# Sequence changes in a minibinder against a Micromonospora pentapeptide repeat protein

The target is a pentapeptide repeat-containing protein from Micromonospora, possibly a single domain of it.

Target sequence: GGADRRGAHLLGVDLRRVDLRRANLRGALLIGADLRGADLSLADVTGADLRGADLRGADLRRTLFLHQTQLDAARGDAHTGLPQTLTRPAHWTALPLTPVRQPARSPARRGRRR

Starting minibinder sequence: MSEGELSLEELEEVLRLFADEEYLEDLVRRLGSPRAVRREVAKATAMLEEAGEPLSPREQRRLRRTVRRAERRNRRAMRRIERRYRR

Modelled complex:
Amino acid sequence: GGADRRGAHLLGVDLRRVDLRRANLRGALLIGADLRGADLSLADVTGADLRGADLRGADLRRTLFLHQTQLDAARGDAHTGLPQTLTRPAHWTALPLTPVRQPARSPARRGRRR
Amino acid sequence: MSEGELSLEELEEVLRLFADEEYLEDLVRRLGSPRAVRREVAKATAMLEEAGEPLSPREQRRLRRTVRRAERRNRRAMRRIERRYRR
């Protein structure tokens, strides 16, 4: 806890279940980082880039300066703890998708929500 | 700490950052204006006080005092930053 990672380049880094309490993540590049189960209580994420970061099971309920756009760019699930002022992105409830981008297959394909 | 929630010491440490001029200057650069920083710090301060709900009544009173002190110091620091921001 309390780590100073301001502006850190953490692209694709495995941070699963890491204690990031009070971490200074201002401006950190967390693109594609694996944050599953991480504790981000009191971490400062001002300006951090969370595109493609995996927040499933992470605790962000008390994370400082988290914005909706950062969540919208990330992946999470029903177990991701969020501040009460933010909305769980709708795409977090979609069925798991393969990581490979697929050409449009069938527009009528059954959509599973879980 | 019985619940695994945030300790008084952790909350006070963050509140001290909200009065730290170097920290606040960095927030201004990232959020774009002193006004945005004042708004966001006020929201975070309220959240920190709420996070103290599991603390003992004695610790809650101490947190309240620390919050009020941090708010005063934040106002002073932000005024200094605003003067430099307009240079």

All structures and binding outcomes reported here come from computation, and none has been measured.

## Candidate 1

Carrying L6→V + F18→M, the binder is predicted to bind less well than the starting design, which serves as the reference. In the binder's N-terminal loop, L6 lies against target L42 and R62, while the shorter valine reaches only L42. In helix 1, methionine keeps the phenylalanine's contact with target F65 and adds L64. Binder D26 also loses its salt bridge to target R6. Either change could be responsible, and neither is kept.

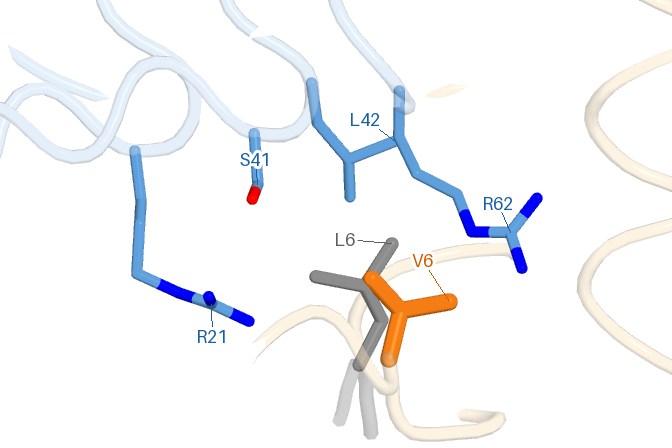
L6→V near target L42 and R62, with the old side chain in gray, the new one in orange and target residues in blue. Throughout, dashed lines are the polar contacts of just the one model drawn; the description keeps to bonds found in a majority of the models.

## Candidate 2

Under E5→R + L31→F + E40→R, the interface is expected to become much weaker. In the reference, binder E5 grazes target R21, binder L31 meets target T46, and binder E40 rests on target F65. The candidate cannot be placed reliably, so its contacts are unknown. Turning two acids into arginines plausibly suits this arginine-rich surface poorly, though the rigid phenylalanine may also contribute.

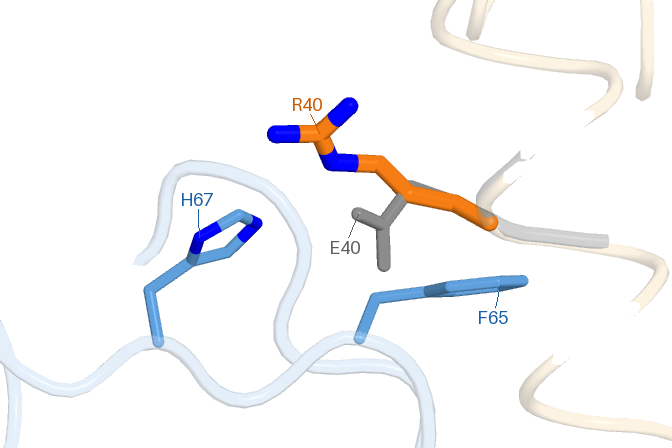
E40→R, overlaid on the reference pose, beside target F65 and H67.

## Candidate 3

The L31→M + E71→Q variant is predicted to bind the target better, and it becomes the reference. In helix 2, binder L31 touches only target T46, whereas methionine reaches both T46 and F65. Its longer, flexible chain is well suited to lying against an aromatic ring. Binder position 71, in helix 4, makes no lasting contact in either form. The added packing is a plausible explanation, although the two changes are not tested separately.

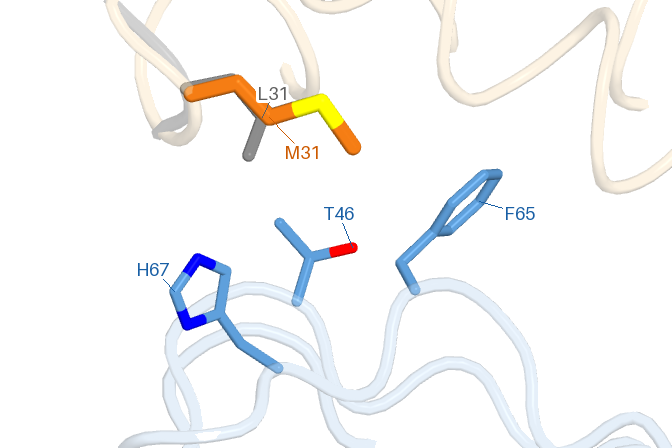
L31→M with target T46, F65 and H67.

## Candidate 4

For L6→I + V14→Y + E40→Y, the computed verdict is strongly unfavorable. Binder V14, in helix 1, ordinarily sits against target L42 and L64, with binder L6 sharing the first of these and binder E40 on target F65. No dependable complex emerges for the candidate. Tyrosine may be too large for the space that valine fills, but the other two changes could also disturb the packing.

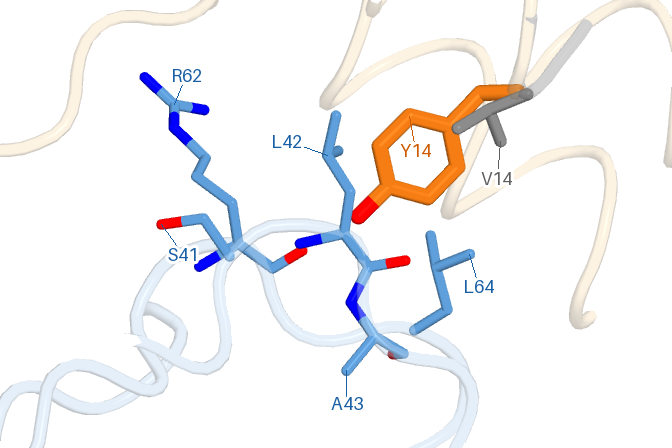
V14→Y, superimposed on the reference pose, near target L42, R62 and L64.

## Candidate 5

The modelled effect of E10→Y + R30→E + E50→W on binding is strongly negative. Binder E10 forms salt bridges with target R21 and R22, which a neutral tyrosine cannot replace. Binder R30 lies near the like charge of target R26, and binder E50 just brushes target R62. The candidate's placement is uncertain, but the loss of two acids may outweigh any relief from reversing the charge at position 30.

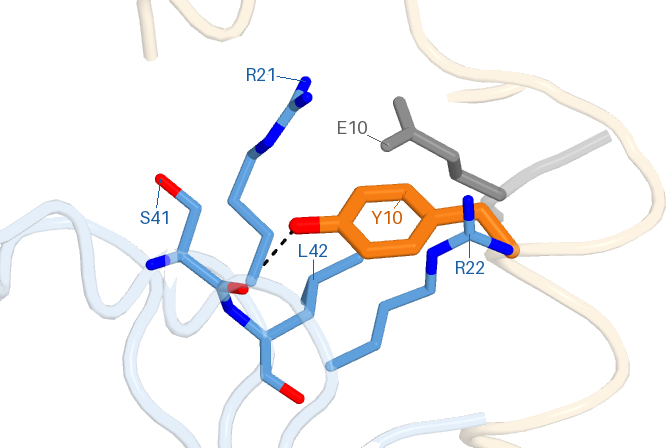
E10→Y with target R21, R22 and L42.

## Candidate 6

With L6→P + L11→Y, predicted affinity for the target worsens. Proline preserves the loop's contacts with target L42 and R62. In helix 1, binder L11 only skims target L42, while tyrosine forms a hydrogen bond to target R62. However, the backbone hydrogen bond between binder E5 and target R21 disappears, which may offset that addition.

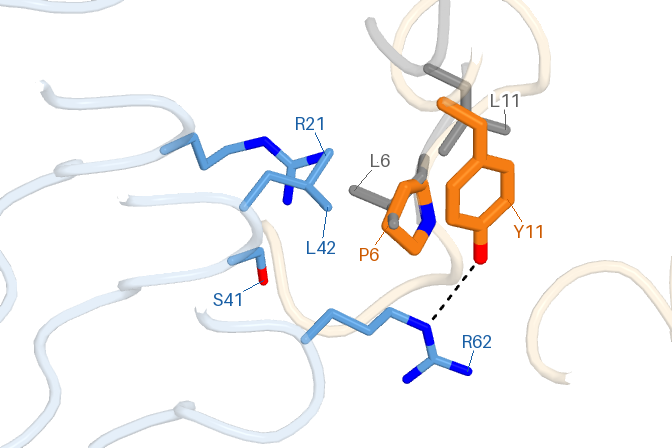
L6→P + L11→Y near target R21, L42 and R62.

## Candidate 7

Carrying R30→W + M31→S + E40→R, the binder is severely impaired in predicted binding. Tryptophan removes a positive charge beside target R26 and covers R26, G27 and T46. Serine gives up methionine's contact with target F65 and scarcely reaches T46, while binder R40 still lies on target F65. Binder Y23 and L27 gain contacts with target R26, apparently too little to compensate. Lost nonpolar packing at position 31 and the charge reversal at 40 are both plausible causes.

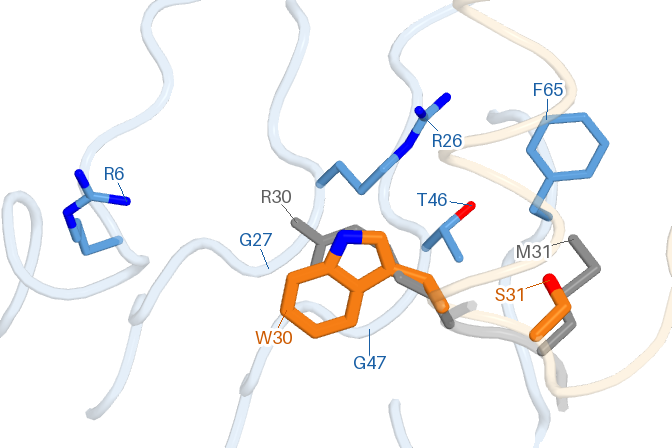
R30→W + M31→S with target R26, G27, T46 and F65.

## Candidate 8

Under E40→G + E50→K + A51→R, the modelled interface becomes far weaker. All three positions lie in binder helix 3, where E40 meets target F65, and A51 and, marginally, E50 meet target R62. The candidate has no reliable bound arrangement. Two new positive charges near an arginine would be expected to repel it, and glycine both removes side-chain packing and tends to destabilize helices.

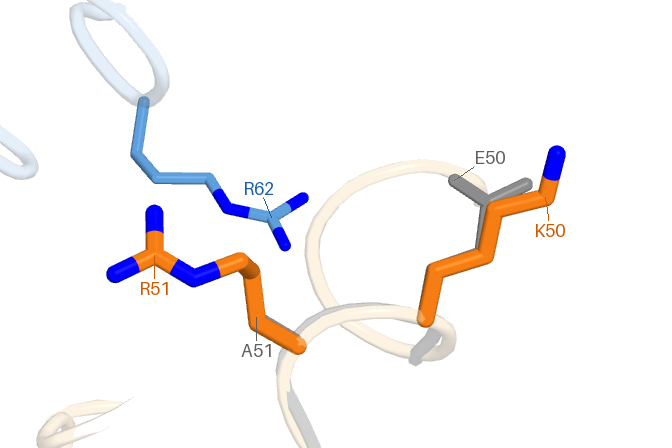
E50→K + A51→R, laid onto the reference pose, beside target R62.

## Candidate 9

The E5→D + Y23→H + L27→I variant is predicted to bind much worse. In helix 2, binder Y23 leans on target R26 and hydrogen-bonds to target D44, while binder L27 spans target T46 and F65. Binder E5 has a backbone hydrogen bond with target R21. The new contacts cannot be assigned. Although the changes look mild, histidine has less reach than tyrosine and isoleucine branches earlier than leucine, so this region may demand a precise fit.

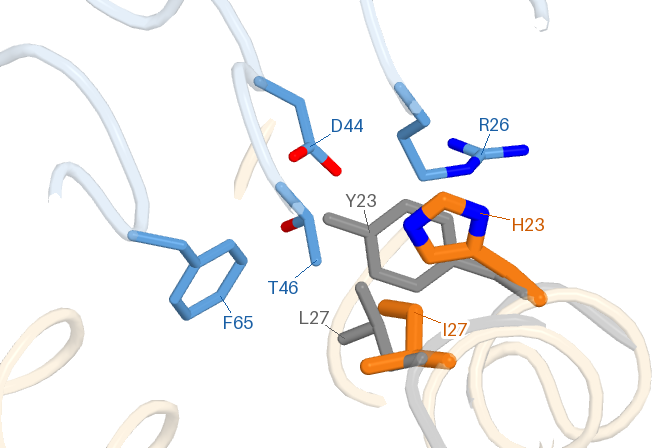
Y23→H + L27→I, overlaid on the reference pose, with target R26, D44, T46 and F65.

## Candidate 10

For M1→P + S2→P + R30→V, the predicted verdict is unfavorable. Neither proline engages the target, and the faint contact of binder S2 with target R21 is gone. Valine removes the like charge beside target R26 and still touches target T46, but it no longer lies against R26 as arginine does. It may be too short for this site, although an effect of the adjacent prolines cannot be excluded.

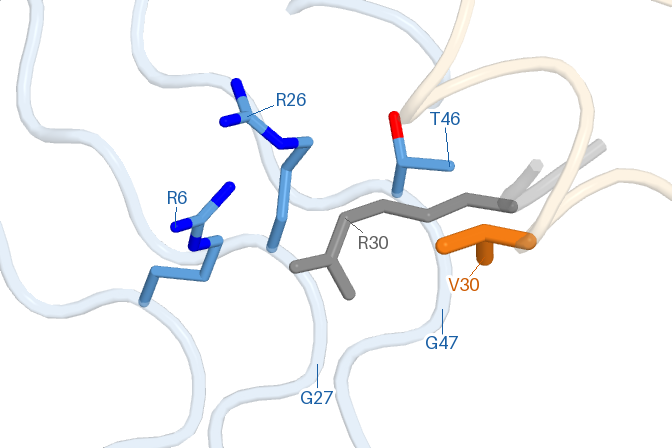
R30→V near target R6, R26 and T46.

## Candidate 11

The computed effect of L27→D + R30→V on binding is sharply negative. Both binder positions contact target T46 in the reference, with L27 also on target F65 and R30 on target R26. No trustworthy pose is obtained. Because the same valine accompanies a smaller loss in candidate 10, aspartate probably adds to the damage by placing a short, charged group where leucine covers an aromatic ring.

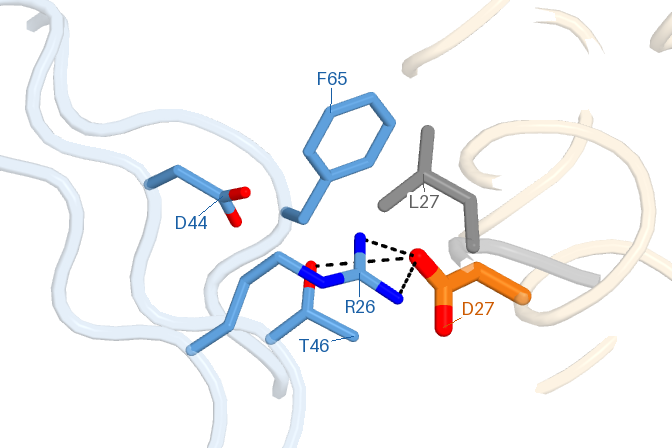
L27→D with target D44, T46 and F65.

## Candidate 12

With E40→W + V41→N, expected affinity falls steeply. These neighbors in binder helix 3 both rest against target F65 in the reference, and their new contacts are unresolved. Tryptophan may crowd the ring, while asparagine brings a polar amide with poor helix-forming tendency into a largely nonpolar cluster.

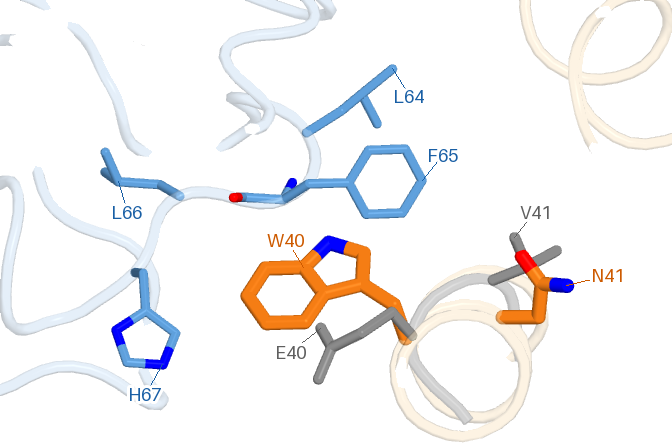
E40→W + V41→N, superimposed on the reference pose, near target L64, F65 and H67.

## Candidate 13

Carrying S2→P + L11→F + E13→S, the binder is predicted to be greatly impaired relative to the reference. In helix 1, the salt bridge from binder E13 to target R22 gives way to a serine hydrogen bond. Phenylalanine, like leucine, only grazes target L42, and proline drops a marginal contact with target R21. The lost charge pair is the clearest difference, but its share of the outcome is not isolated.

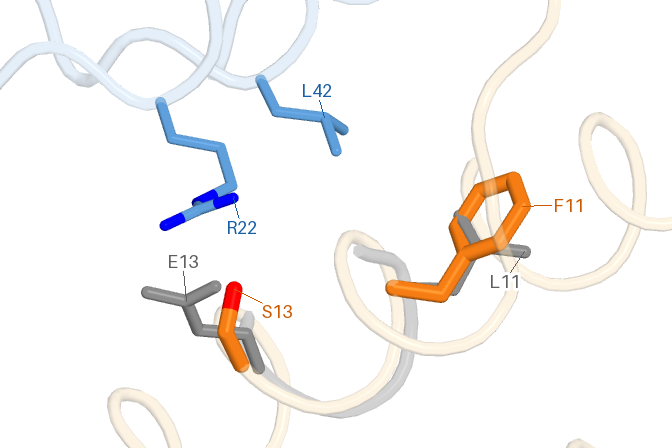
L11→F + E13→S with target R22 and L42.

## Candidate 14

Under S2→R + L11→F + A51→W, the interface is predicted to weaken greatly. Arginine loses serine's slight contact with target R21, and phenylalanine again barely reaches target L42. In helix 3, tryptophan keeps alanine's contact with target R62 and adds L42. These contacts do not explain the result. All three candidates with an aromatic residue at binder position 11 fare poorly, which suggests a mismatch without proving one.

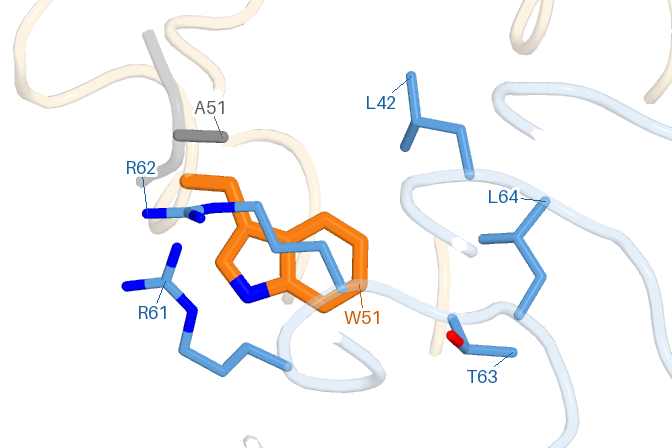
A51→W near target L42, R62 and L64.

## Candidate 15

The L6→P + E49→L + I81→V variant binds better in the prediction and becomes the reference. Proline keeps target L42 but loses R62, and binder G4 gains a backbone hydrogen bond to target R21. Binder positions 49 and 81, in helices 3 and 4, make no persistent contact before or after. Proline may restrain the loop in a useful shape, yet it also appears in the unsuccessful candidate 6, so the accompanying changes seem to matter.

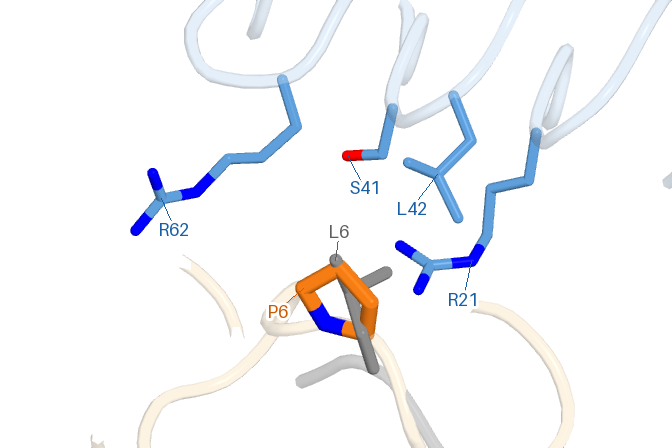
L6→P with target R21, L42 and R62.

## Candidate 16

For L27→E + M31→H, the modelled verdict is highly unfavorable. Binder L27 and M31 sit one turn apart in helix 2, and each contacts target T46 and F65. The candidate cannot be positioned with confidence. Together with candidates 7 and 11, this suggests that charged or polar side chains are poor substitutes on this patch.

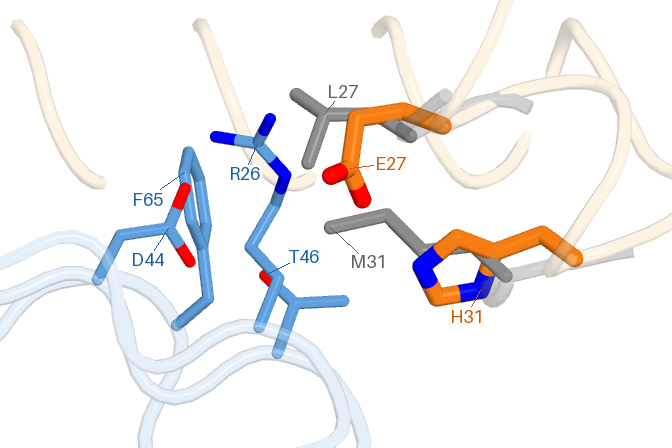
L27→E + M31→H, laid onto the reference pose, near target T46 and F65.

## Candidate 17

The predicted effect of S2→P + P6→L on binding is about neutral, and the reference is retained. Restoring leucine recovers contact with target R62 alongside L42, while the backbone hydrogen bond from binder G4 to target R21 is lost. Binder position 2 has no stable contact either way. The loop may simply exchange one interaction for another of similar value.

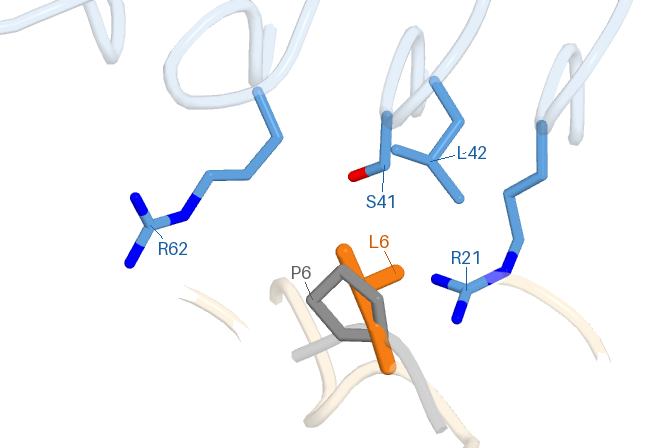
P6→L beside target R21, L42 and R62.

## Candidate 18

With M1→P + R30→L, computed affinity improves, and both changes are kept. Binder R30 lies against target R26 and T46 but holds a positive charge close to target R6 and R26. Leucine preserves the packing without the charge, and binder D26 now also presses against target R6. Binder position 1 remains out of steady contact. Leucine's extra reach may explain the contrast with valine in candidate 10, though those designs also differ elsewhere.

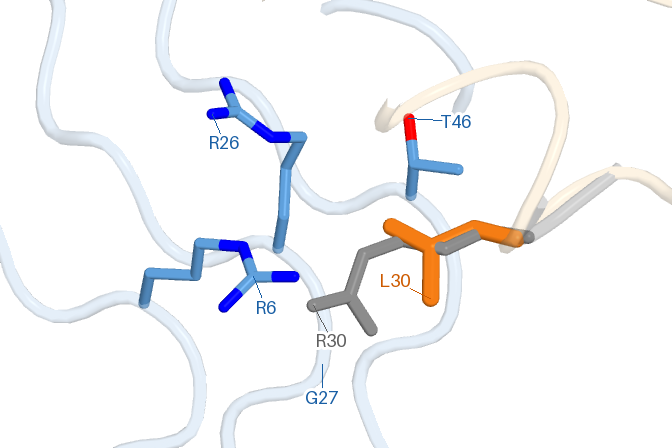
R30→L with target R6, R26 and T46.

## Final design and target preferences

Candidate 18 is the best design overall: PSEGEPSLEELEEVLRLFADEEYLEDLVRLMGSPRAVRREVAKATAMLLEAGEPLSPREQRRLRRTVRRAQRRNRRAMRRVERRYRR

It carries M1→P + L6→P + R30→L + L31→M + E49→L + E71→Q + I81→V. It is predicted to bind far better than the starting design, and its interface is modelled with confidence.

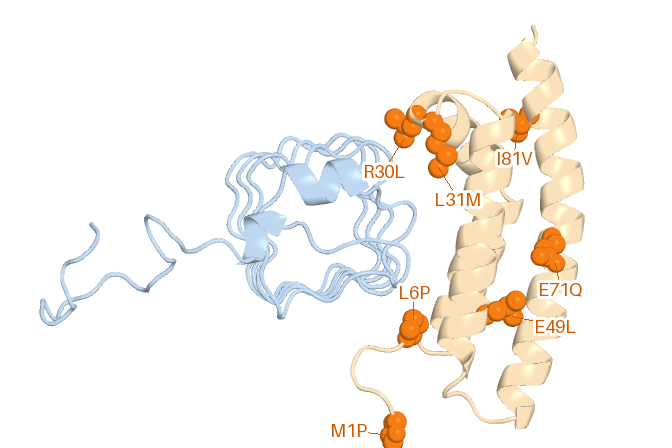
The whole final complex, with the target in pale blue, the binder in pale orange and side chains that differ from the start as orange spheres.

The predictions favor a binder that covers the target's nonpolar patches with moderately sized side chains. Binder F18, L27, M31, E40 and A44 gather around target F65, and binder L27, L30 and M31 cover target T46. Binder P6, L11 and V14 meet target L42, with leucine apparently a comparable option at position 6. Binder M47 and A51 lie against target R62, and binder Y23 supplies a ring for target R26 and a hydrogen bond for target D44.

They also favor acids opposite the target's arginines: binder E5 pairs with target R61 and R62, binder E10 with target R21 and R22, binder E13 with target R22, and binder D26 with target R6 and R26.

Because every candidate combines changes, the warnings are inferences. The predictions argue against removing the acids at binder positions 10 and 13, adding positive charge at 5, 40, 50 or 51, and placing polar residues at 27, 31 or 41. Aromatic replacements at 11, 14, 30, 31, 40 and 51 appear only in candidates with weaker predicted binding. At position 30, the favored side chain is uncharged, aliphatic and long enough to reach both target R26 and T46.